Changing a minibinder against a possible pilin, one residue at a time

The target is a possible pilin from unclassified Synechococcus.

Target sequence: MGIVGILSSIALPNYFRQIQKTHQAEANATMAQMMATVAAFADEFGTQPKRWVDLNTMTTLMTNQGPAVIEDGDLTKAITLPGERYQLNRINSMNAEKYYVFEAIATNTAASDLNIIACIDLQTGASDQIIGRKDEAANINSLKCQGSSG

Starting sequence of the 74-residue minibinder: SKEELYEAIKESAEGESEEFKEAVAEIEDVFNRDMPLDADDRRQLSIIHAAFGPQNPTFGKYFSLFIEELEKNQ

Predicted structure:
């Protein structure tokens, strides 16, 4: 079996998936850092962050166009992360003042199942972060920031 | 142009295996992001070229030109 046979039928799909998982892991780390920044902001200022630029007061939040700016809008407006492989935004209502749910979605549609979701409840200190897997995207109903585990 | 080469690549893949079509989908991701090629991009594109270029010379030619075009804007 030549190099072409090794690379063509079975190895390539697994290779593509491994690259996609590597990018998911990078986005997952960014999500965790952002969640910590939200908590730090709330602790320092006693108010909830509402815009991407607010988070810069604690740690510079990088987008594909550099540090977040006021034009990036509120947290429900998607930002594109450096490398442009994931977009990130808050997916629950801004009216939920002390409860945040965020999602990061792959820009590569072949990796749409490799999303990331996270929540943080600033009243209780509960937090959770889960990733999607092959054919099983992460679902908000699986997050454990509200309910028994808190 | 980069767009013309991408279309030629897609046309060269018509009627090929599902594995080749998956490779073309990854090429589409690189094309749509339209960013300087990073190490992951270069490795992936190199492997795709090696896997399919010898078997489909039309694809191999257009793909090599496509990569050159992407690199002009680095």
């Amino acid at each position: 079996m030549g190099i072409v046979g090794i690379l063509s039928s079975i190895a390539l799909p697994n290779y593509f998936r491994q690259i996609q998982k590597t990018h998911q892991a990078e986005a997952n780390a960014t999500m965790a850092q952002m969640m910590a920044t939200v908590a730090a902001f709330a602790d320092e200022f006693g108010t909830q962050p509402k815009r991407w630029v607010d988070l810069n007061t604690m740690t510079t939040l990088m987008t594909n166009q550099g540090p977040a700016v006021i034009e990036d809008g509120d947290l429900t407006k998607a930002i594109t992360l450096p490398g442009e492989r994931y977009q990130l935004n808050r997916i629950n209502s801004m009216n939920a003042e002390k409860y945040y749910v965020f999602e990061a979605i792959a820009t590569n549609t072949a990796a749409s199942d490799l999303n990331i979701i996270a929540c943080i409840d600033l009243q209780t200190g509960a937090s959770d972060q889960i990733i999607g897997r092959k054919d099983e995207a992460a679902n908000i109903n699986s997050l454990k920031c509200q309910g028994s585990s808190g | 142009s980069k767009e013309e080469l991408y279309e030629a690549i897609k046309e060269s893949a018509e009627g090929e295996s599902e594995e080749f079509k998956e490779a073309v989908a990854e090429i589409e991701d690189v094309f749509n992001r339209d960013m300087p090629l990073d190490a992951d991009d270069r490795r992936q594109l190199s492997i795709i070229h090696a896997a399919f270029g010898p078997q489909n010379p039309t694809f191999g030619k257009y793909f090599s030109l496509f990569i050159e075009e992407l690199e002009k804007n680095q």

All structures and binding effects described here are computed, not measured.

Problem: With D40E in the binder, is predicted binding to the target tightened or loosened?

Solution: Loosened, by the look of it. Asp40, in the binder's third helix, lies against the target's His23 and forms a hydrogen bond with it. Glutamate keeps the charge but is one carbon longer, and the variant cannot be placed reliably on the target. The extra reach may disturb the hydrogen bond in this setting. The starting design remains the reference, meaning the best design so far, on which each step builds.

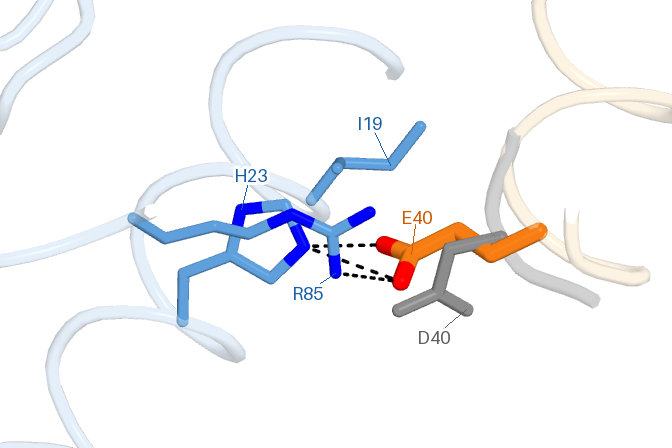
D40E near the target's Ile19, His23 and Arg85, with the old side chain in gray, the new one in orange and target residues in blue. Each close-up shows one of several predicted models, with close polar atoms joined by dashes; the discussion ignores those that don't recur across predictions.

Problem: Is the D34S variant a predicted improvement over the reference for binding the target?

Solution: No, it's a setback. Asp34 sits in a binder loop and makes no lasting contact with the target, yet with serine there the binding arrangement becomes uncertain. The contacts do not explain this, though aspartate may help shape the loop.

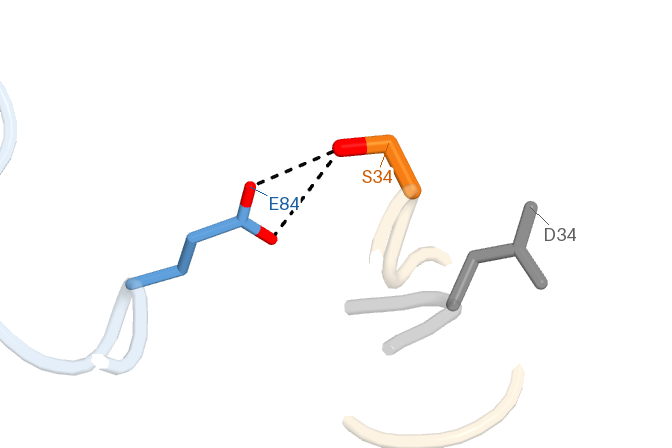
D34S beside the target's Glu84.

Problem: What is the net effect on computed binding when the reference is altered to give the Q44M variant?

Solution: A net gain. Gln44, in the binder's third helix, rests against the target's Phe16. Methionine keeps that contact and also reaches the target's Tyr15 and Ile19, while the binder's Glu22 gains a contact with Phe16. A flexible, nonpolar side chain probably suits this hydrophobic patch better than a polar amide does. Q44M joins the reference.

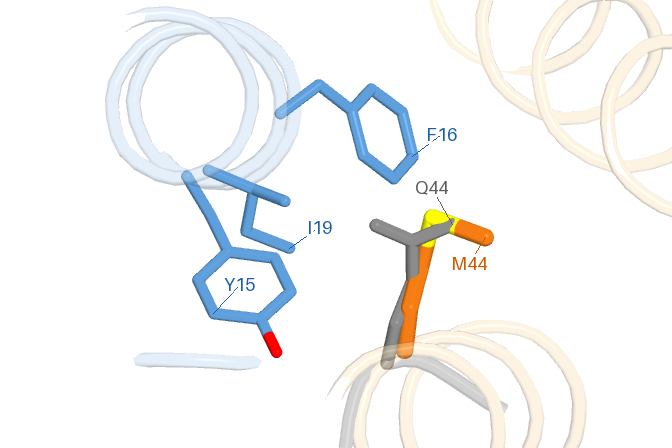
Q44M with the target's Tyr15, Phe16 and Ile19.

Problem: Suppose R33Y were present. Would this design be expected to become a poorer binder?

Solution: Yes, a far poorer one. Arg33, in the binder's second helix, lies along the target's loop residues Glu84 and Arg85. Tyrosine removes a close approach between two positive charges, but leaves no dependable model of the complex. Arginine's long, flexible chain may be worth more here than any repulsion costs.

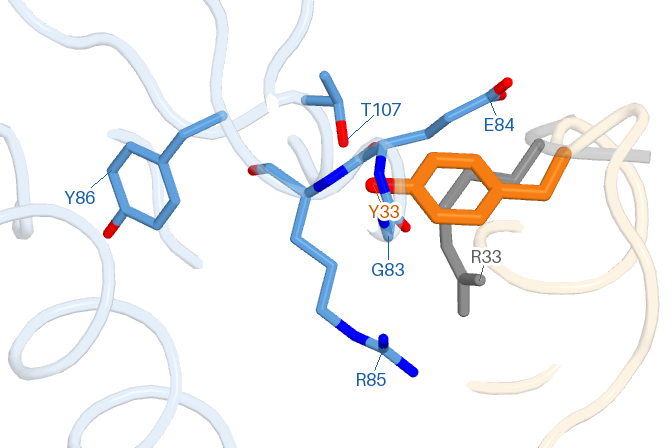
R33Y laid onto the earlier design's pose, near the target's Gly83, Glu84 and Arg85.

Problem: Does the R43L variant enhance modelled binding to the target?

Solution: No, it is essentially unaltered. Arg43, in the binder's third helix, only grazes the target's Tyr15, and leucine does the same. The position seems too peripheral for a swap from charged to nonpolar to matter. The reference keeps Arg43.

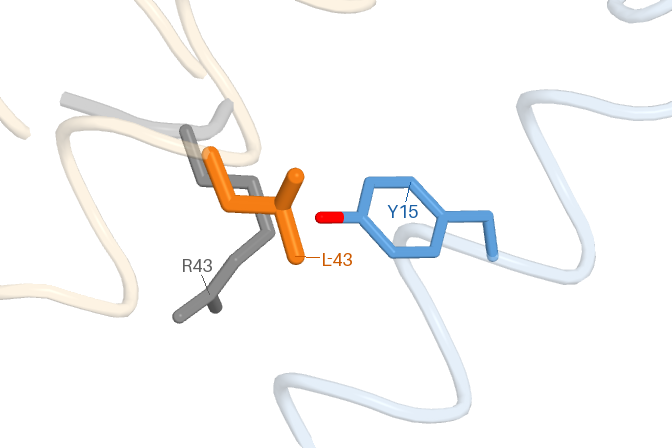
R43L beside the target's Tyr15.

Problem: With M44Y, is predicted binding tightened or loosened?

Solution: Greatly loosened, it appears. The binder's Met44 fits against the target's Tyr15, Phe16 and Ile19, whereas the tyrosine variant finds no convincing placement. Glutamine and methionine are both slender and flexible, so the site may simply be unable to accommodate a broad, rigid ring. Met44 stays.

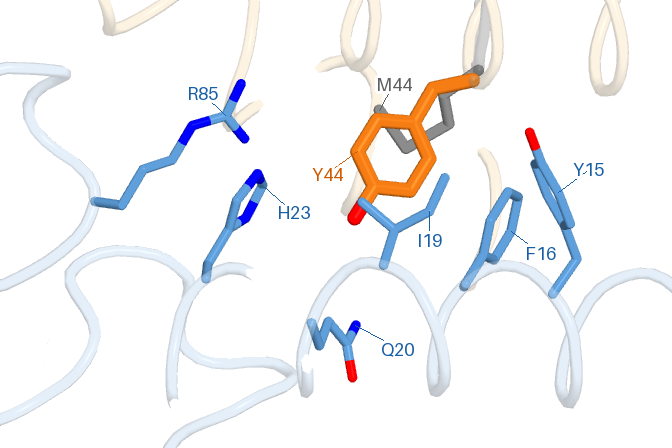
M44Y among target residues including Tyr15, Phe16 and Ile19.

Problem: Is the F63L variant an improvement over the reference in computed binding?

Solution: Yes, an improvement. Position 63 is in the binder's fourth helix, where neither phenylalanine nor leucine keeps in contact with the target, so the interface offers no explanation. One possibility is that the smaller leucine lets the binder's own helices settle together more favorably. The reference now carries Q44M and F63L.

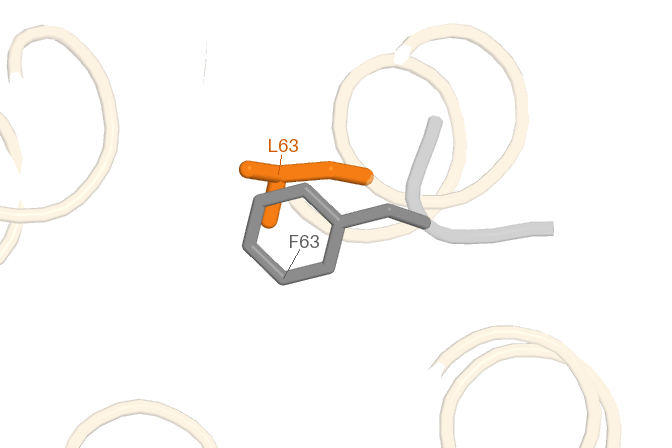
F63L, with no target residue close enough to be drawn.

Problem: What is the net effect on predicted binding when E19K is introduced into the reference?

Solution: A net loss. Glu19, in the binder's second helix, sits against the target's Ser9 and Pro13, and lysine touches the same residues. The contacts alone therefore do not account for the loss. Reversing the charge may upset electrostatic interactions at longer range or within the binder.

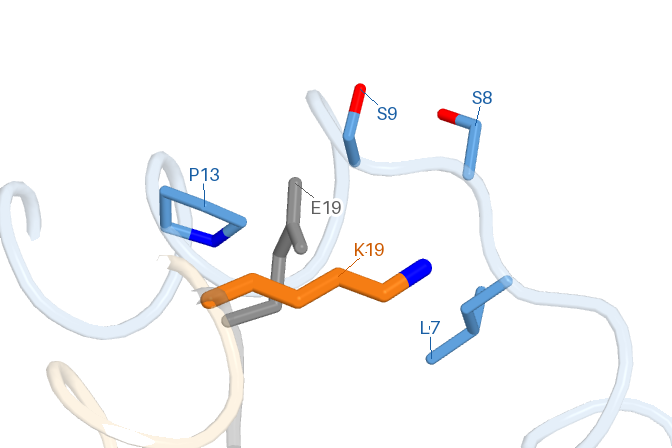
E19K with the target's Leu7, Ser8, Ser9 and Pro13.

Problem: Suppose E22R were present. Would the design be predicted to bind more poorly?

Solution: Yes, more poorly. Glu22, also in the binder's second helix, leans on the target's Pro13 and Phe16, while arginine only brushes them. The looser fit may be responsible, although this step cannot separate it from the reversal of charge.

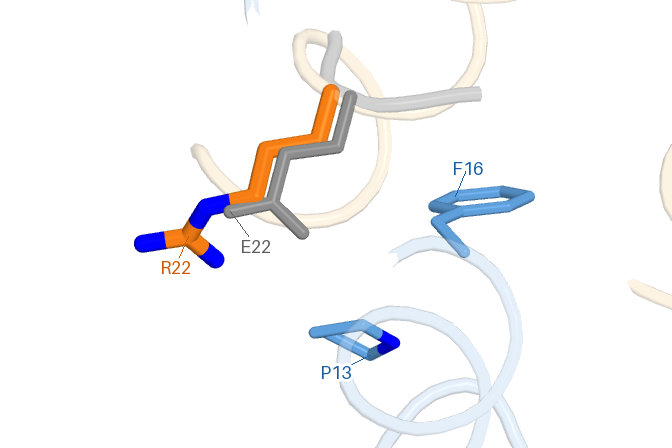
E22R beside the target's Pro13 and Phe16.

Problem: Does the I48W variant enhance computed binding to the target?

Solution: No, it reduces it sharply. Ile48, in the binder's third helix, makes a nonpolar contact with the target's Phe16. With tryptophan, it is no longer clear how the two proteins meet. The double ring is probably too large for a spot where several binder side chains already gather around the same phenylalanine.

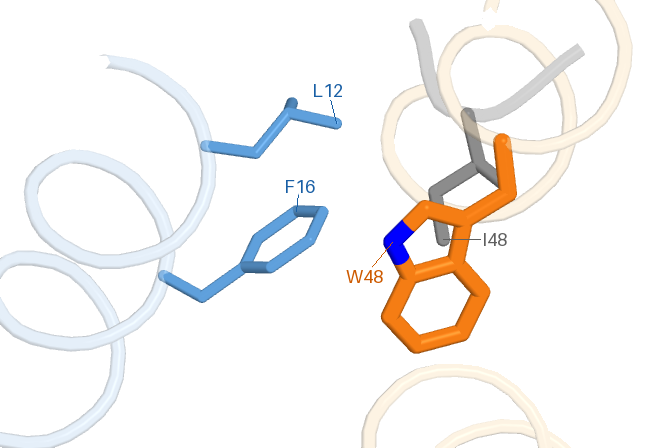
I48W with the target's Leu12 and Phe16.

Problem: With D41E, is modelled binding tightened or loosened?

Solution: Loosened a great deal, by the look of it. Asp41, in the binder's third helix, forms a salt bridge with the target's Arg85. Glutamate has the same charge but makes only glancing contact with that arginine. A new hydrogen bond from the binder's Arg33 to the backbone of the target's Gly83 does not compensate. The bridge seems to need the acid exactly where the shorter side chain holds it.

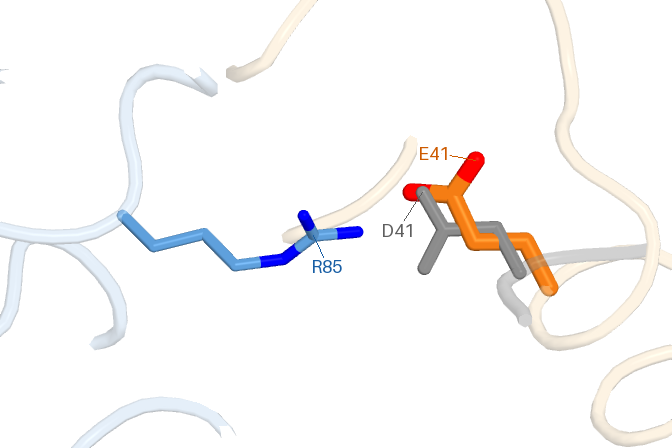
D41E beside the target's Arg85.

Problem: Is the D41G variant expected to improve on the reference for binding the target?

Solution: No, it's a large step backward. Glycine has no side chain to offer the target's Arg85, so the salt bridge disappears, and the binder's Met44 also loses touch with the target's Ile19. The binder's Asp34 gains a backbone hydrogen bond to the target's Glu84, but their negative charges come close too. Together with D41E, this suggests that the bridge is an important anchor.

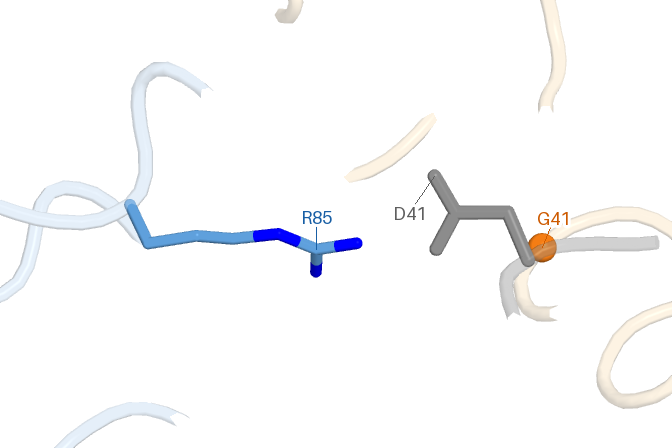
D41G beside the target's Arg85.

Problem: What is the net effect on predicted binding when the reference becomes the E26D variant?

Solution: A heavy net loss. Glu26, in the binder's second helix, rests on the target's Phe16 and forms hydrogen bonds with its Gln20 and Asn108, linking a target helix and a target loop. The aspartate variant yields no trustworthy arrangement of the complex. Being one carbon shorter, aspartate probably cannot reach these partners together.

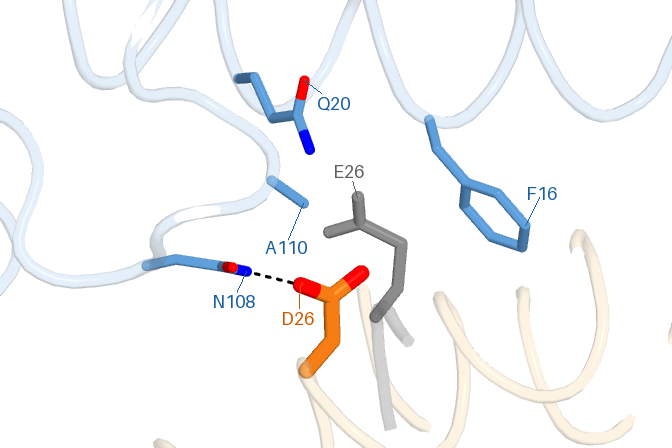
E26D with the target's Phe16, Gln20, Asn108 and Ala110.

Problem: Suppose R33P were present. Would the design become a poorer binder in the predictions?

Solution: Yes, a much poorer one. Proline replaces the long binder side chain that lies against the target's Glu84 and Arg85, and the binder's position on the target becomes doubtful. Proline also lacks the backbone hydrogen used in helical hydrogen bonds. Since tyrosine fares badly here too, losing arginine may matter as much as any distortion of the helix.

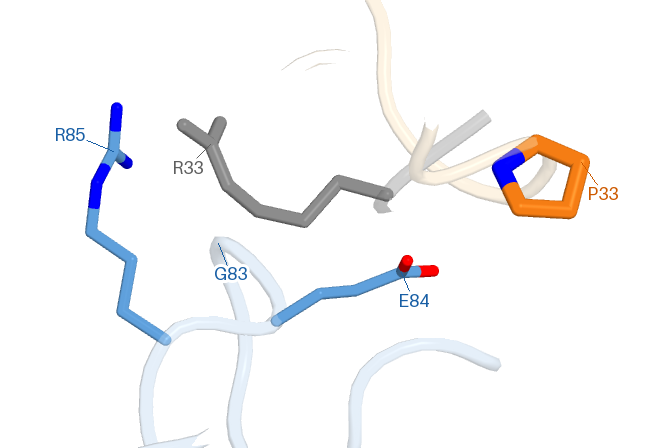
R33P laid onto the earlier design's pose, near the target's Gly83, Glu84 and Arg85.

Problem: Does D40E, made in the current reference, enhance predicted binding to the target?

Solution: Yes, it enhances it. In this reference the binder's Asp40 hardly reaches the target's His23. Glutamate forms a hydrogen bond with that histidine and adds a salt bridge to the target's Arg85. The same change is unfavorable in the starting design, where aspartate already makes the hydrogen bond. Q44M and F63L may shift the fit so that the extra length becomes useful, but their separate roles are untested. D40E is carried forward.

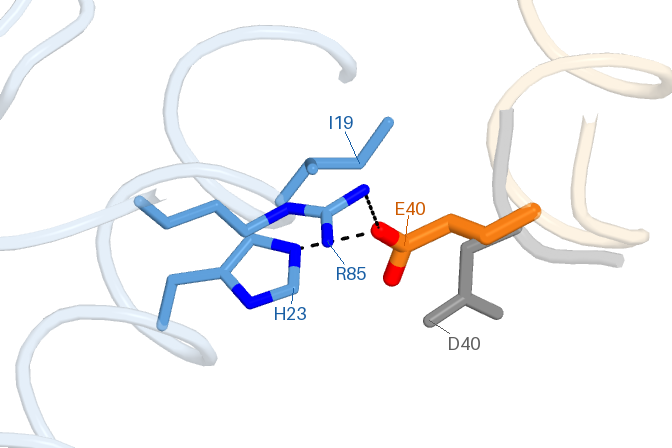
D40E with the target's Ile19, His23 and Arg85.

Problem: With R33A, is computed binding tightened or loosened?

Solution: Severely loosened, it seems. The binder's Arg33 still lies against the target's Glu84 and Arg85, and trimming it to alanine leaves the complex without a reliable model. Alanine is small and comfortable in helices, so crowding or backbone strain is an unlikely cause. The simplest reading of tyrosine, proline and alanine together is that arginine itself contributes, through its shape, its charge or both.

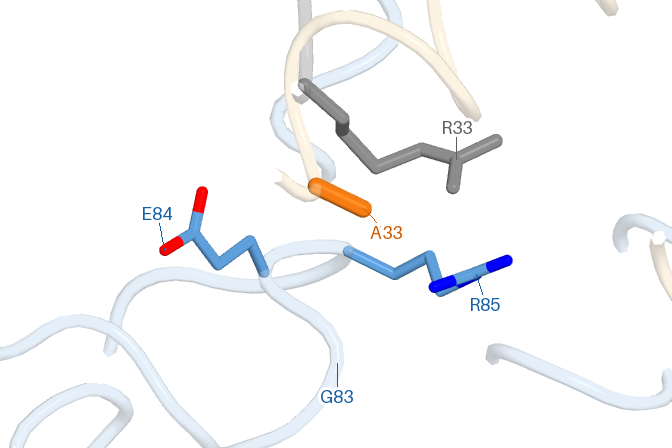
R33A near the target's Gly83, Glu84 and Arg85.

Problem: Is the A23G variant a predicted improvement over the reference for binding the target?

Solution: No, it's on par. Ala23, in the binder's second helix, sets its methyl group against the target's Phe16, while glycine only skims the ring. That small contact appears to add little. The reference keeps Ala23.

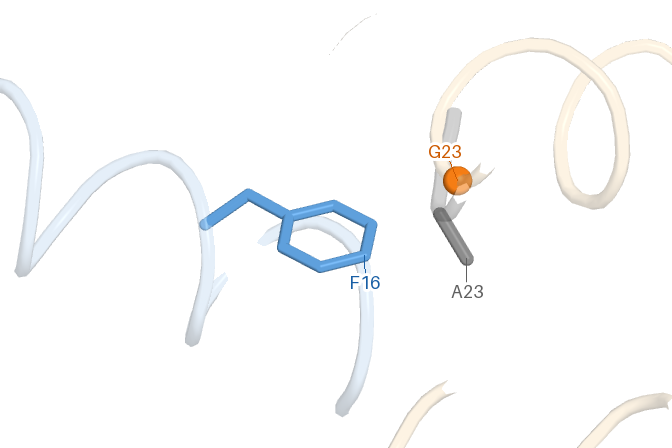
A23G beside the target's Phe16.

The best design of the series carries D40E, Q44M and F63L. It ranks far above the starting design in predicted binding, and its interface is modelled with confidence.

Final sequence: SKEELYEAIKESAEGESEEFKEAVAEIEDVFNRDMPLDAEDRRMLSIIHAAFGPQNPTFGKYLSLFIEELEKNQ

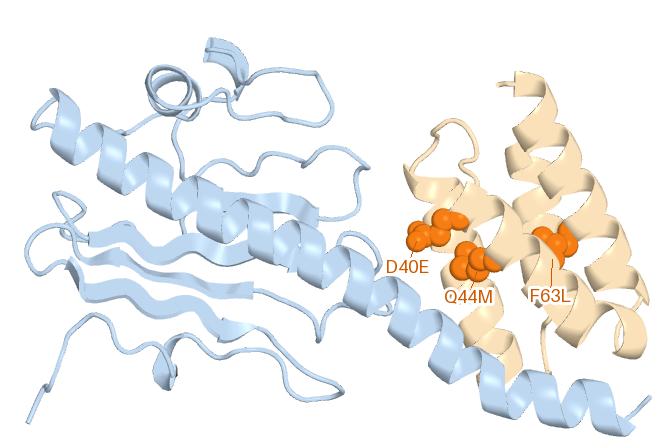
The whole final complex, with the target in pale blue, the binder in pale orange and the side chains changed by D40E, Q44M and F63L as orange spheres.

The predictions favor a binder that covers the target's hydrophobic helical face with nonpolar side chains of moderate size. Against the target's Tyr15, Phe16 and Ile19, methionine is the best of the residues tried at binder position 44. The binder's Ile48 also meets Phe16, and its Ile47 and Phe52, neither of them varied here, extend the patch to the target's Tyr15 and Leu12 respectively. Away from the interface, leucine is preferred to phenylalanine at binder position 63.

Around that patch, the predictions favor acids of the proper length. Binder position 26 needs glutamate to reach the target's Gln20 and Asn108, while position 41 needs aspartate to pair with the target's Arg85, which the binder's Asp38 also engages. Position 40 does better with glutamate, linking the target's His23 and Arg85, once Met44 and Leu63 are in place. The binder's Arg33 is worth keeping despite the like charge nearby, whereas positions 23 and 43 tolerate the changes tried. What the predictions advise against in the binder is a large aromatic ring at 44 or 48, a charge reversal at 19 or 22, serine in place of Asp34, and any assumption that aspartate and glutamate are interchangeable.